Target, 6-carboxy-5,6,7,8-tetrahydropterin synthase from Bacteroidales: MFTVIKRMEISASHKLVLPYRSKCASLHGHNWIITVYCRSARLNSEGMVVDFTRIKEVVTEKLDHQNLNEVLPFNPTAENIARWVCKQIPQCYKVEVQESEGNIVIYEKDPVGAEGQE

Starting antibody Fv: VH: QVQLVQSGAEVKKPGSSVKVSCKASGYTFLNDSFSWVRQAPGQGLEYLGYIKLFNGKTNYNEKFKGRVTITADKSTSTAYMELSSLRSEDTAVYYCARIDDLAEDEDNGFVWGQGTMVTVSS VL: DVVMTQSPLSLPVTLGQPASISCRSSQSKSSYFFFLSLNWFQQRPGQSPRRLIYKASNRASGVPDRFSGSGSGTDFTLKISRVEAEDVGVYYCMQDLQAPLTFGQGTKLEIK

Predicted complex (target, then binder):
Amino acid sequence: MFTVIKRMEISASHKLVLPYRSKCASLHGHNWIITVYCRSARLNSEGMVVDFTRIKEVVTEKLDHQNLNEVLPFNPTAENIARWVCKQIPQCYKVEVQESEGNIVIYEKDPVGAEGQE
Amino acid sequence: QVQLVQSGAEVKKPGSSVKVSCKASGYTFLNDSFSWVRQAPGQGLEYLGYIKLFNGKTNYNEKFKGRVTITADKSTSTAYMELSSLRSEDTAVYYCARIDDLAEDEDNGFVWGQGTMVTVSS
Amino acid sequence: DVVMTQSPLSLPVTLGQPASISCRSSQSKSSYFFFLSLNWFQQRPGQSPRRLIYKASNRASGVPDRFSGSGSGTDFTLKISRVEAEDVGVYYCMQDLQAPLTFGQGTKLEIK
Repeated sequence: MFTVIKRMEISASHKLVLPYRSKCASLHGHNWIITVYCRSARLNSEGMVVDFTRIKEVVTEKLDHQNLNEVLPFNPTAENIARWVCKQIPQCYKVEVQESEGNIVIYEKDPVGAEGQE
Repeated sequence: QVQLVQSGAEVKKPGSSVKVSCKASGYTFLNDSFSWVRQAPGQGLEYLGYIKLFNGKTNYNEKFKGRVTITADKSTSTAYMELSSLRSEDTAVYYCARIDDLAEDEDNGFVWGQGTMVTVSS
Repeated sequence: DVVMTQSPLSLPVTLGQPASISCRSSQSKSSYFFFLSLNWFQQRPGQSPRRLIYKASNRASGVPDRFSGSGSGTDFTLKISRVEAEDVGVYYCMQDLQAPLTFGQGTKLEIK
């Protein structure tokens, strides 16, 4: 079983759609730290779980230097961003999204009982 | 299981408008988006536009800009597409598609409605 | 707009034989994110489209394993290992990476 971990920092703005008044309902920016965890018991034909550059492409091409309300089709909470990133990468089982110092969300897929041993 | 039910077939005269509805089964869908696609008889699929429900923002195919309006009512889980200044070439089946990029079940991440036939004739 | 080009547009096939449909994107090559945004739809006569393949190679639930998808760069392929009578219809590729969503022209699969 191999695990690959890619930690990335992006700069993006967002605002949240909320049923109550909040500073989060106004457009504001963060330096987000997004950490993607992928695993596989089998390596691909190039000897990798997944190419680190592919993980980077998924996260940075969509999100970096962007207004997340414009580029995403959902309310861009840290929880929703984490879920979305995880869904983009087949080998991904966990994503951490740090919105700011001390504000961290972790999304984990339900365990598929496939911890393959080789 | 998510299902989309569209309003019934319509026969319209040139120059009039049509409004097609698309109701999602029984829930509030803040993080969904709805796309509208049409298919003229014997032709391929053609995108009209979408609406993001969380902020109400729309995107329209430039070909239809100024003639198409896409709206939604979250309280009834219903999306709408209105096409104005109808011409005979607007005769088509109009489909809605619900997209949930956060769906845990991929089968529910992209769902089509049954289609609505709109016939434009004098 | 991203242009999706299908080939062939008409595909007569003998029952039990394989079929292959190509889809090429006008998007720049090597984008892994675009690969993940490629879908294949089947539309049987008189029916709504249904999704066969998502993320270029994953079969949707209930889709027979004779259907498979693959791709490299901007070139994508839908294969049917053995065509059955129920496979008659029009097949579309679609990209959902960039608005507007765009479809290929469609490939009409027919039994010879």

The site combined loops and helices. The heavy chain (HC) covered target V17 and the stretch from N69 to P76, and reached the helical residues N80, R83, W84 and K87. The light chain (LC) faced a helix running through R54, E57, V58, E61 and K62, and also met K87 and Q88.

Binder residues are labelled HC or LC and numbered sequentially along each chain; unlabelled residues belong to the target. All structures were predicted, and all effects on binding were judged from those models rather than measured. The starting Fv served as the first baseline, the running best on which each round was built.

## Round 1: HC F54H and HC L102D

HC F54, in CDR-H2, lay against V17, N69 and P73 through P76, while HC L102, in CDR-H3, nestled among F74, N80, R83 and W84. With histidine and aspartate in their respective places, the design came out far behind in the prediction. It could not be placed reliably on the target. Making two hydrophobic contacts polar probably hurt, although their effects could not be separated.

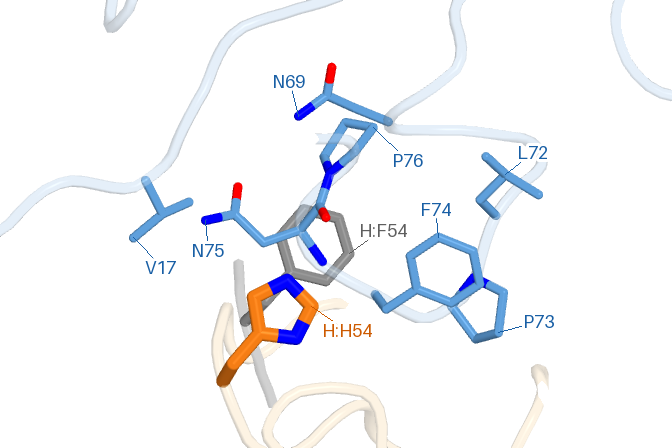
HC F54H laid onto the baseline pose near V17, N69 and L72 through P76, with the old side chain gray, the new one orange and target residues blue. Throughout, dashed lines are the polar contacts of just the one model drawn; the description keeps to bonds found in a majority of the models.

## Round 2: HC K52R

HC K52, in CDR-H2, touched P73 and hydrogen-bonded to the backbone of N69, E70 and L72. Arginine finished about level with the baseline and was not kept. It preserved these contacts except the N69 bond, which HC N55 took over, perhaps compensating.

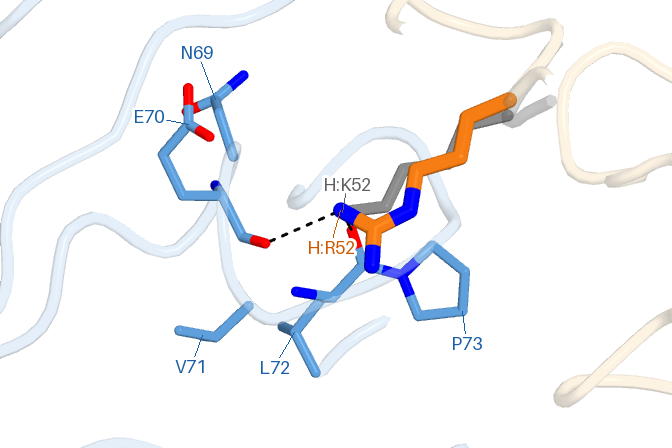
HC K52R beside target residues N69 through P73.

## Round 3: HC L102M and LC L36F

Methionine replaced HC L102 against F74, N80, R83 and W84, and phenylalanine replaced LC L36, a CDR-L1 residue resting on Q88. The prediction put this pair far behind. No dependable binding arrangement emerged. Both substitutions were hydrophobic, suggesting a problem of shape at one or both positions.

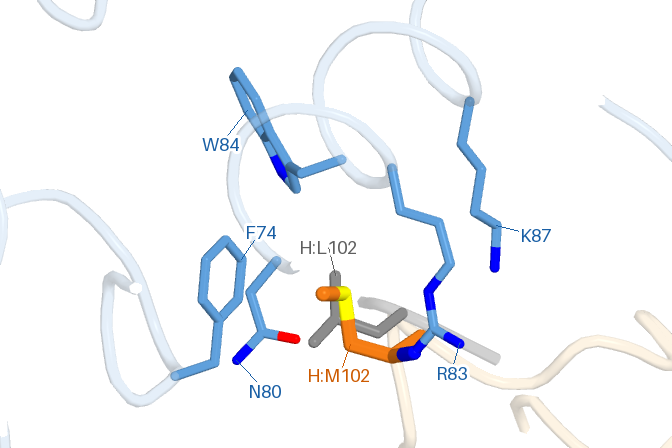
HC L102M among target F74, N80, R83, W84 and K87.

## Round 4: LC S30Y

LC S30, in CDR-L1, only grazed E57. Tyrosine left the prediction essentially unchanged, and the baseline stood. The ring found no consistent partner, which probably explained its lack of effect.

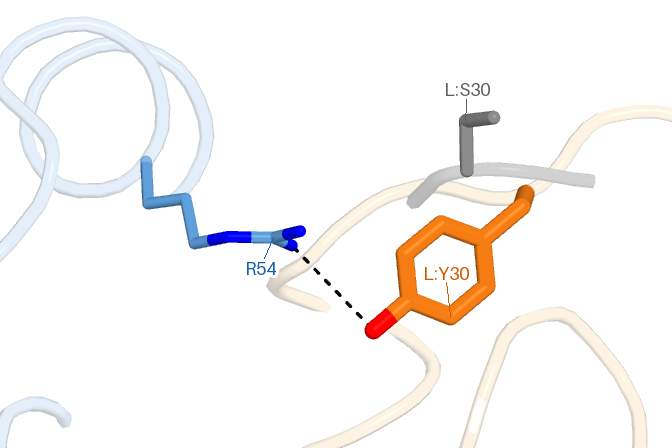
LC S30Y shown with target R54.

## Round 5: HC F54Y and HC E106T

HC F54, on the loop surface around F74, became tyrosine, and HC E106, which formed a salt bridge from CDR-H3 to K87, became threonine. The result was a near tie, and neither was adopted. The tyrosine retained the loop packing and hydrogen-bonded to N69, whereas the threonine scarcely reached K87. A gain and a loss may have cancelled.

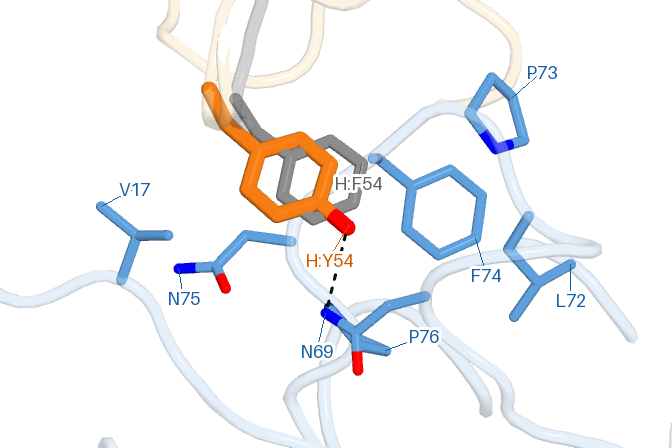
HC F54Y with target V17, N69 and L72 through P76.

## Round 6: HC L102K

Lysine was substituted for HC L102, the leucine contacting F74, N80, R83 and W84. This variant fell far behind in the prediction, and its placement was uncertain. A positive charge was probably ill suited to a partly aromatic patch beside R83.

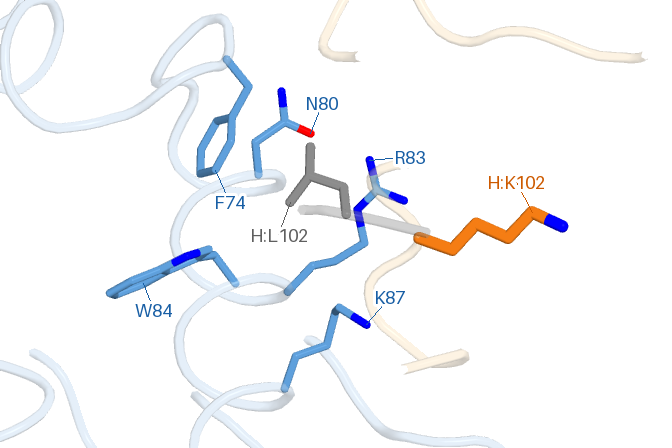
HC L102K laid onto the baseline pose among target F74, N80, R83, W84 and K87.

## Round 7: HC E106Q

HC E106, the salt-bridge partner of K87, was exchanged for glutamine, similar in size but neutral. The design came out behind. Glutamine held no lasting target contact, and HC D101 lost its packing on F74. The negative charge therefore appeared useful here.

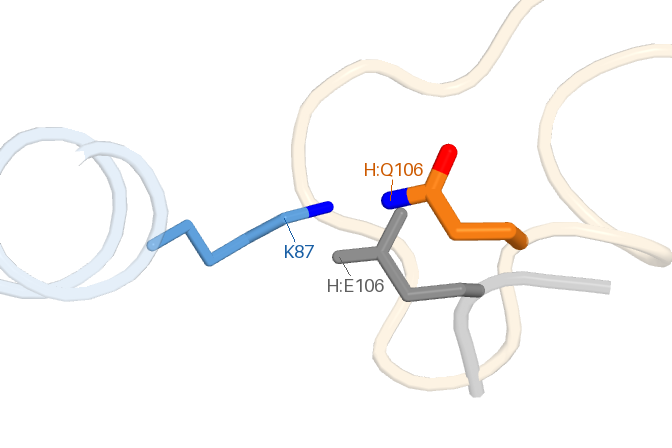
HC E106Q near target K87.

## Round 8: HC L102V

Valine shortened the side chain with which HC L102 met F74, N80, R83 and W84. In the prediction it trailed the baseline by a wide margin. There was no trustworthy pose to inspect, but hydrophobicity alone seemed insufficient; leucine's reach and branching likely mattered too.

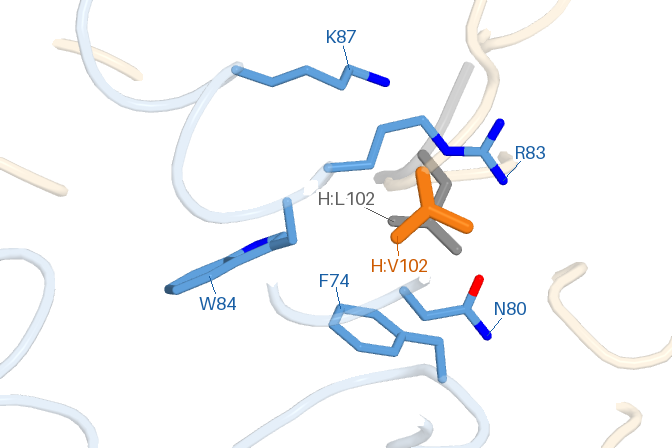
HC L102V with target F74, N80, R83, W84 and K87.

## Round 9: HC F54Y and LC S30Y

Tyrosines replaced both HC F54, which covered V17, N69 and P73 through P76, and LC S30, which brushed E57. Together they came out ahead in the prediction and became the baseline. HC Y54 again bonded to N69, LC Y30 still lacked a stable contact, and LC F33 lost touch with V58. Since LC S30Y alone had been neutral, the added hydrogen bond was a plausible cause, though HC F54Y was never tested alone.

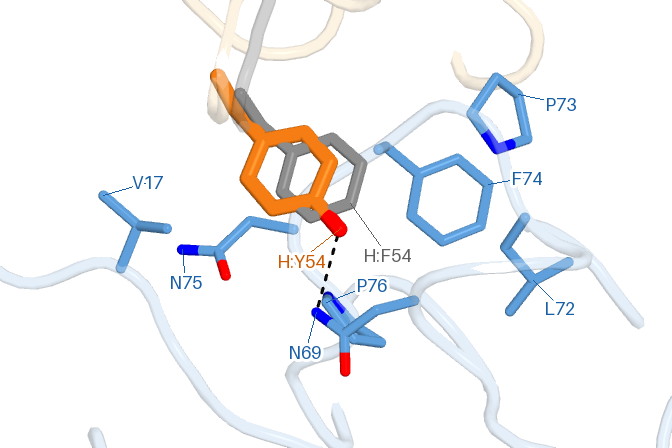
HC F54Y against target V17, N69 and L72 through P76.

## Round 10: HC A103W

HC A103, in CDR-H3, hydrogen-bonded through its backbone to K87. Tryptophan there left the design far behind, without a reliably modelled complex. With the backbone so close to the target, there may have been no room for a bulky ring.

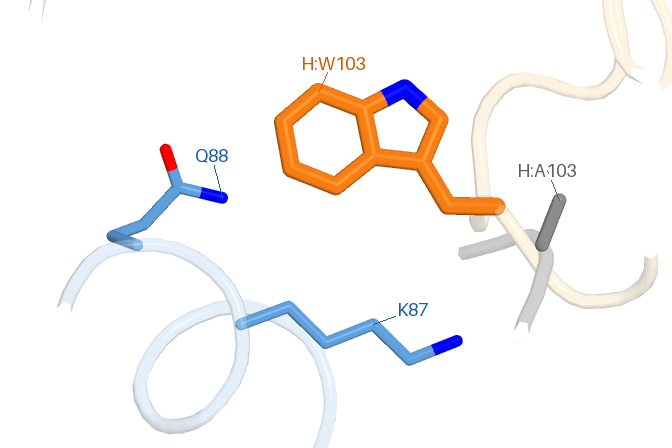
HC A103W beside target K87 and Q88.

## Round 11: LC F33L

LC F33, in CDR-L1, leaned on K62 and W84. Leucine moved the design ahead in the prediction and was carried forward. It packed against E61 and K62, the backbone of LC Y32 gained a bond to E57, and LC L36 picked up contact with Q88, although LC K55 lost its bond to the K87 backbone. The smaller side chain may have let the loop settle better against the helix.

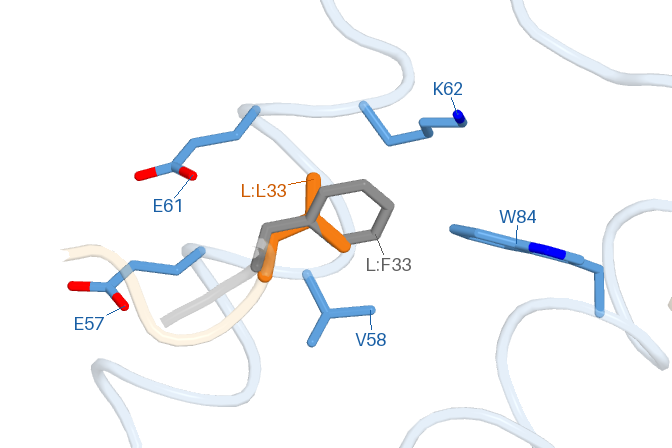
LC F33L with target E57, V58, E61, K62 and W84.

## Round 12: HC K52Q

Glutamine took the place of HC K52, which bonded to the backbone of N69, E70 and L72 and touched P73. The prediction was roughly even, so lysine stayed. Of those contacts only P73 survived, suggesting that the hydrogen bonds contributed little net benefit.

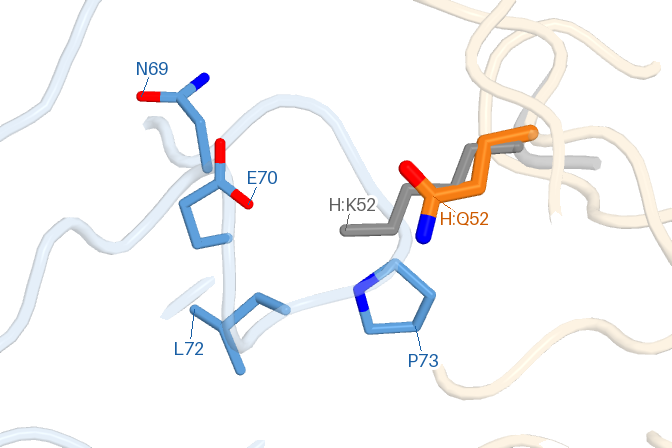
HC K52Q near target N69, E70, L72 and P73.

## Round 13: LC L33G

Glycine removed the side chain that LC L33 rested on E61 and K62. This substitution landed behind the baseline. Glycine made no persistent contact, and the bonds from LC S31 to E61 and LC Y32 to E57 disappeared, although LC Y30 reached E61 and LC K55 regained its K87 bond. Lost packing and a more flexible loop were likely reasons.

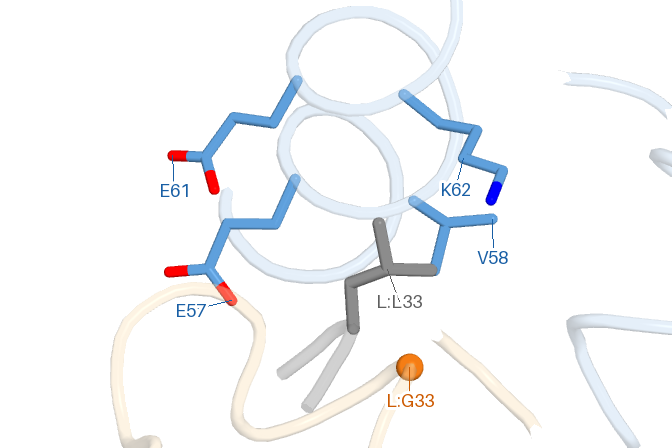
LC L33G facing target E57, V58, E61 and K62.

## Round 14: HC Y54V

HC Y54 spanned V17 and P73 through P76 while bonding to N69. With valine, the design came out behind in the prediction. Contacts with V17, F74 and N75 remained, but those with N69, P73 and P76 vanished, presumably because valine could not cover as much surface.

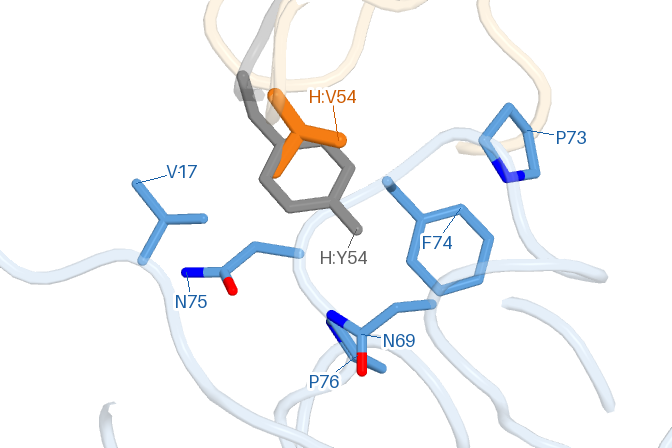
HC Y54V with target V17, N69 and P73 through P76.

## Round 15: LC S31P

LC S31, in CDR-L1, hydrogen-bonded to E61. The prediction placed proline ahead, and it joined the baseline. Proline packed against E57, LC Y30 now lay on E57 and E61, and HC Y54 gained a bond to the F74 backbone. Some contacts were lost, including HC K52 with E70 and HC Y54 with P73. Proline restricts the backbone and may have held the loop in a shape that brought LC Y30 into use.

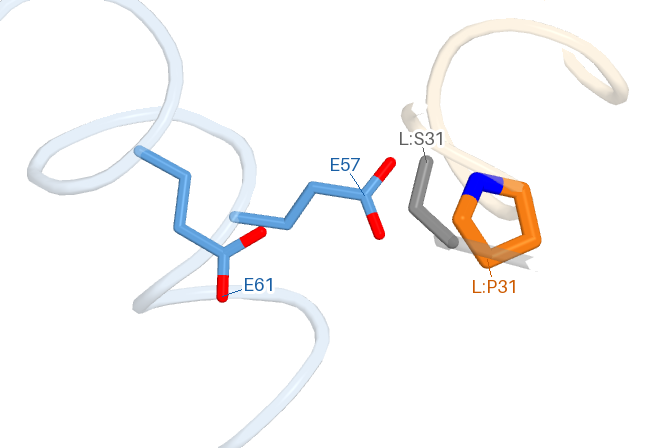
LC S31P beside target E57 and E61.

## Round 16: HC Y54N

HC Y54 lay over V17, F74, N75 and P76, with hydrogen bonds to N69 and the F74 backbone. Asparagine came out far behind. It kept the backbone bond and touched F74 and N75, but lost V17, N69 and P76, while CDR-L1 contacts also shifted. A small polar group apparently could not stand in for the broad ring.

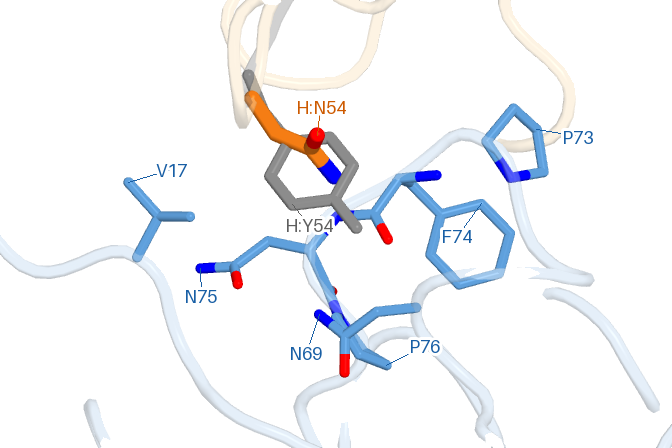
HC Y54N with target V17, N69 and P73 through P76.

## The resulting design and its lessons

The best design was that of round 15, carrying HC F54Y, LC S30Y, LC S31P and LC F33L. It came out far ahead of the start in the prediction, with a confidently modelled interface.

Final sequence: VH: QVQLVQSGAEVKKPGSSVKVSCKASGYTFLNDSFSWVRQAPGQGLEYLGYIKLYNGKTNYNEKFKGRVTITADKSTSTAYMELSSLRSEDTAVYYCARIDDLAEDEDNGFVWGQGTMVTVSS VL: DVVMTQSPLSLPVTLGQPASISCRSSQSKYPYLFFLSLNWFQQRPGQSPRRLIYKASNRASGVPDRFSGSGSGTDFTLKISRVEAEDVGVYYCMQDLQAPLTFGQGTKLEIK

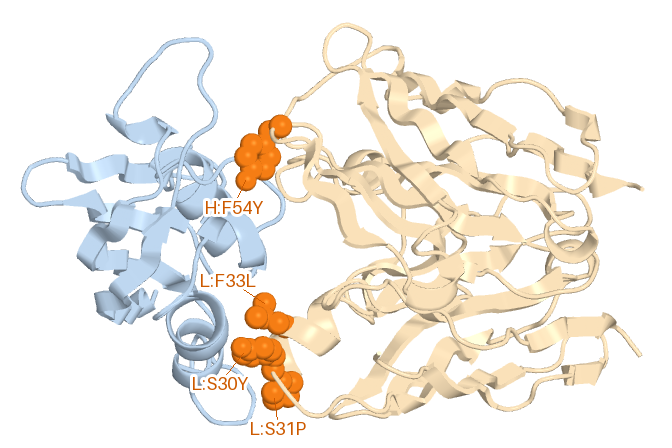
The whole final complex, with the target pale blue, the binder pale orange and side chains that differ from the start as orange spheres.

On the heavy chain, the predictions favored two packing anchors: leucine at HC 102 against F74 and W84, and a large aromatic ring at HC 54, preferably tyrosine with its bond to N69. Near K87, they favored a small residue at HC 103 and a negative charge at HC 106. HC 52 was more forgiving, accepting lysine, arginine or glutamine.

Along the helix from R54 to K62, they favored proline at LC 31 and leucine at LC 33, with tyrosines at LC 30 and LC 32 packing alongside. The choices to avoid, by these predictions, were lysine or valine at HC 102, small side chains at HC 54, tryptophan at HC 103, loss of charge at HC 106 and glycine at LC 33.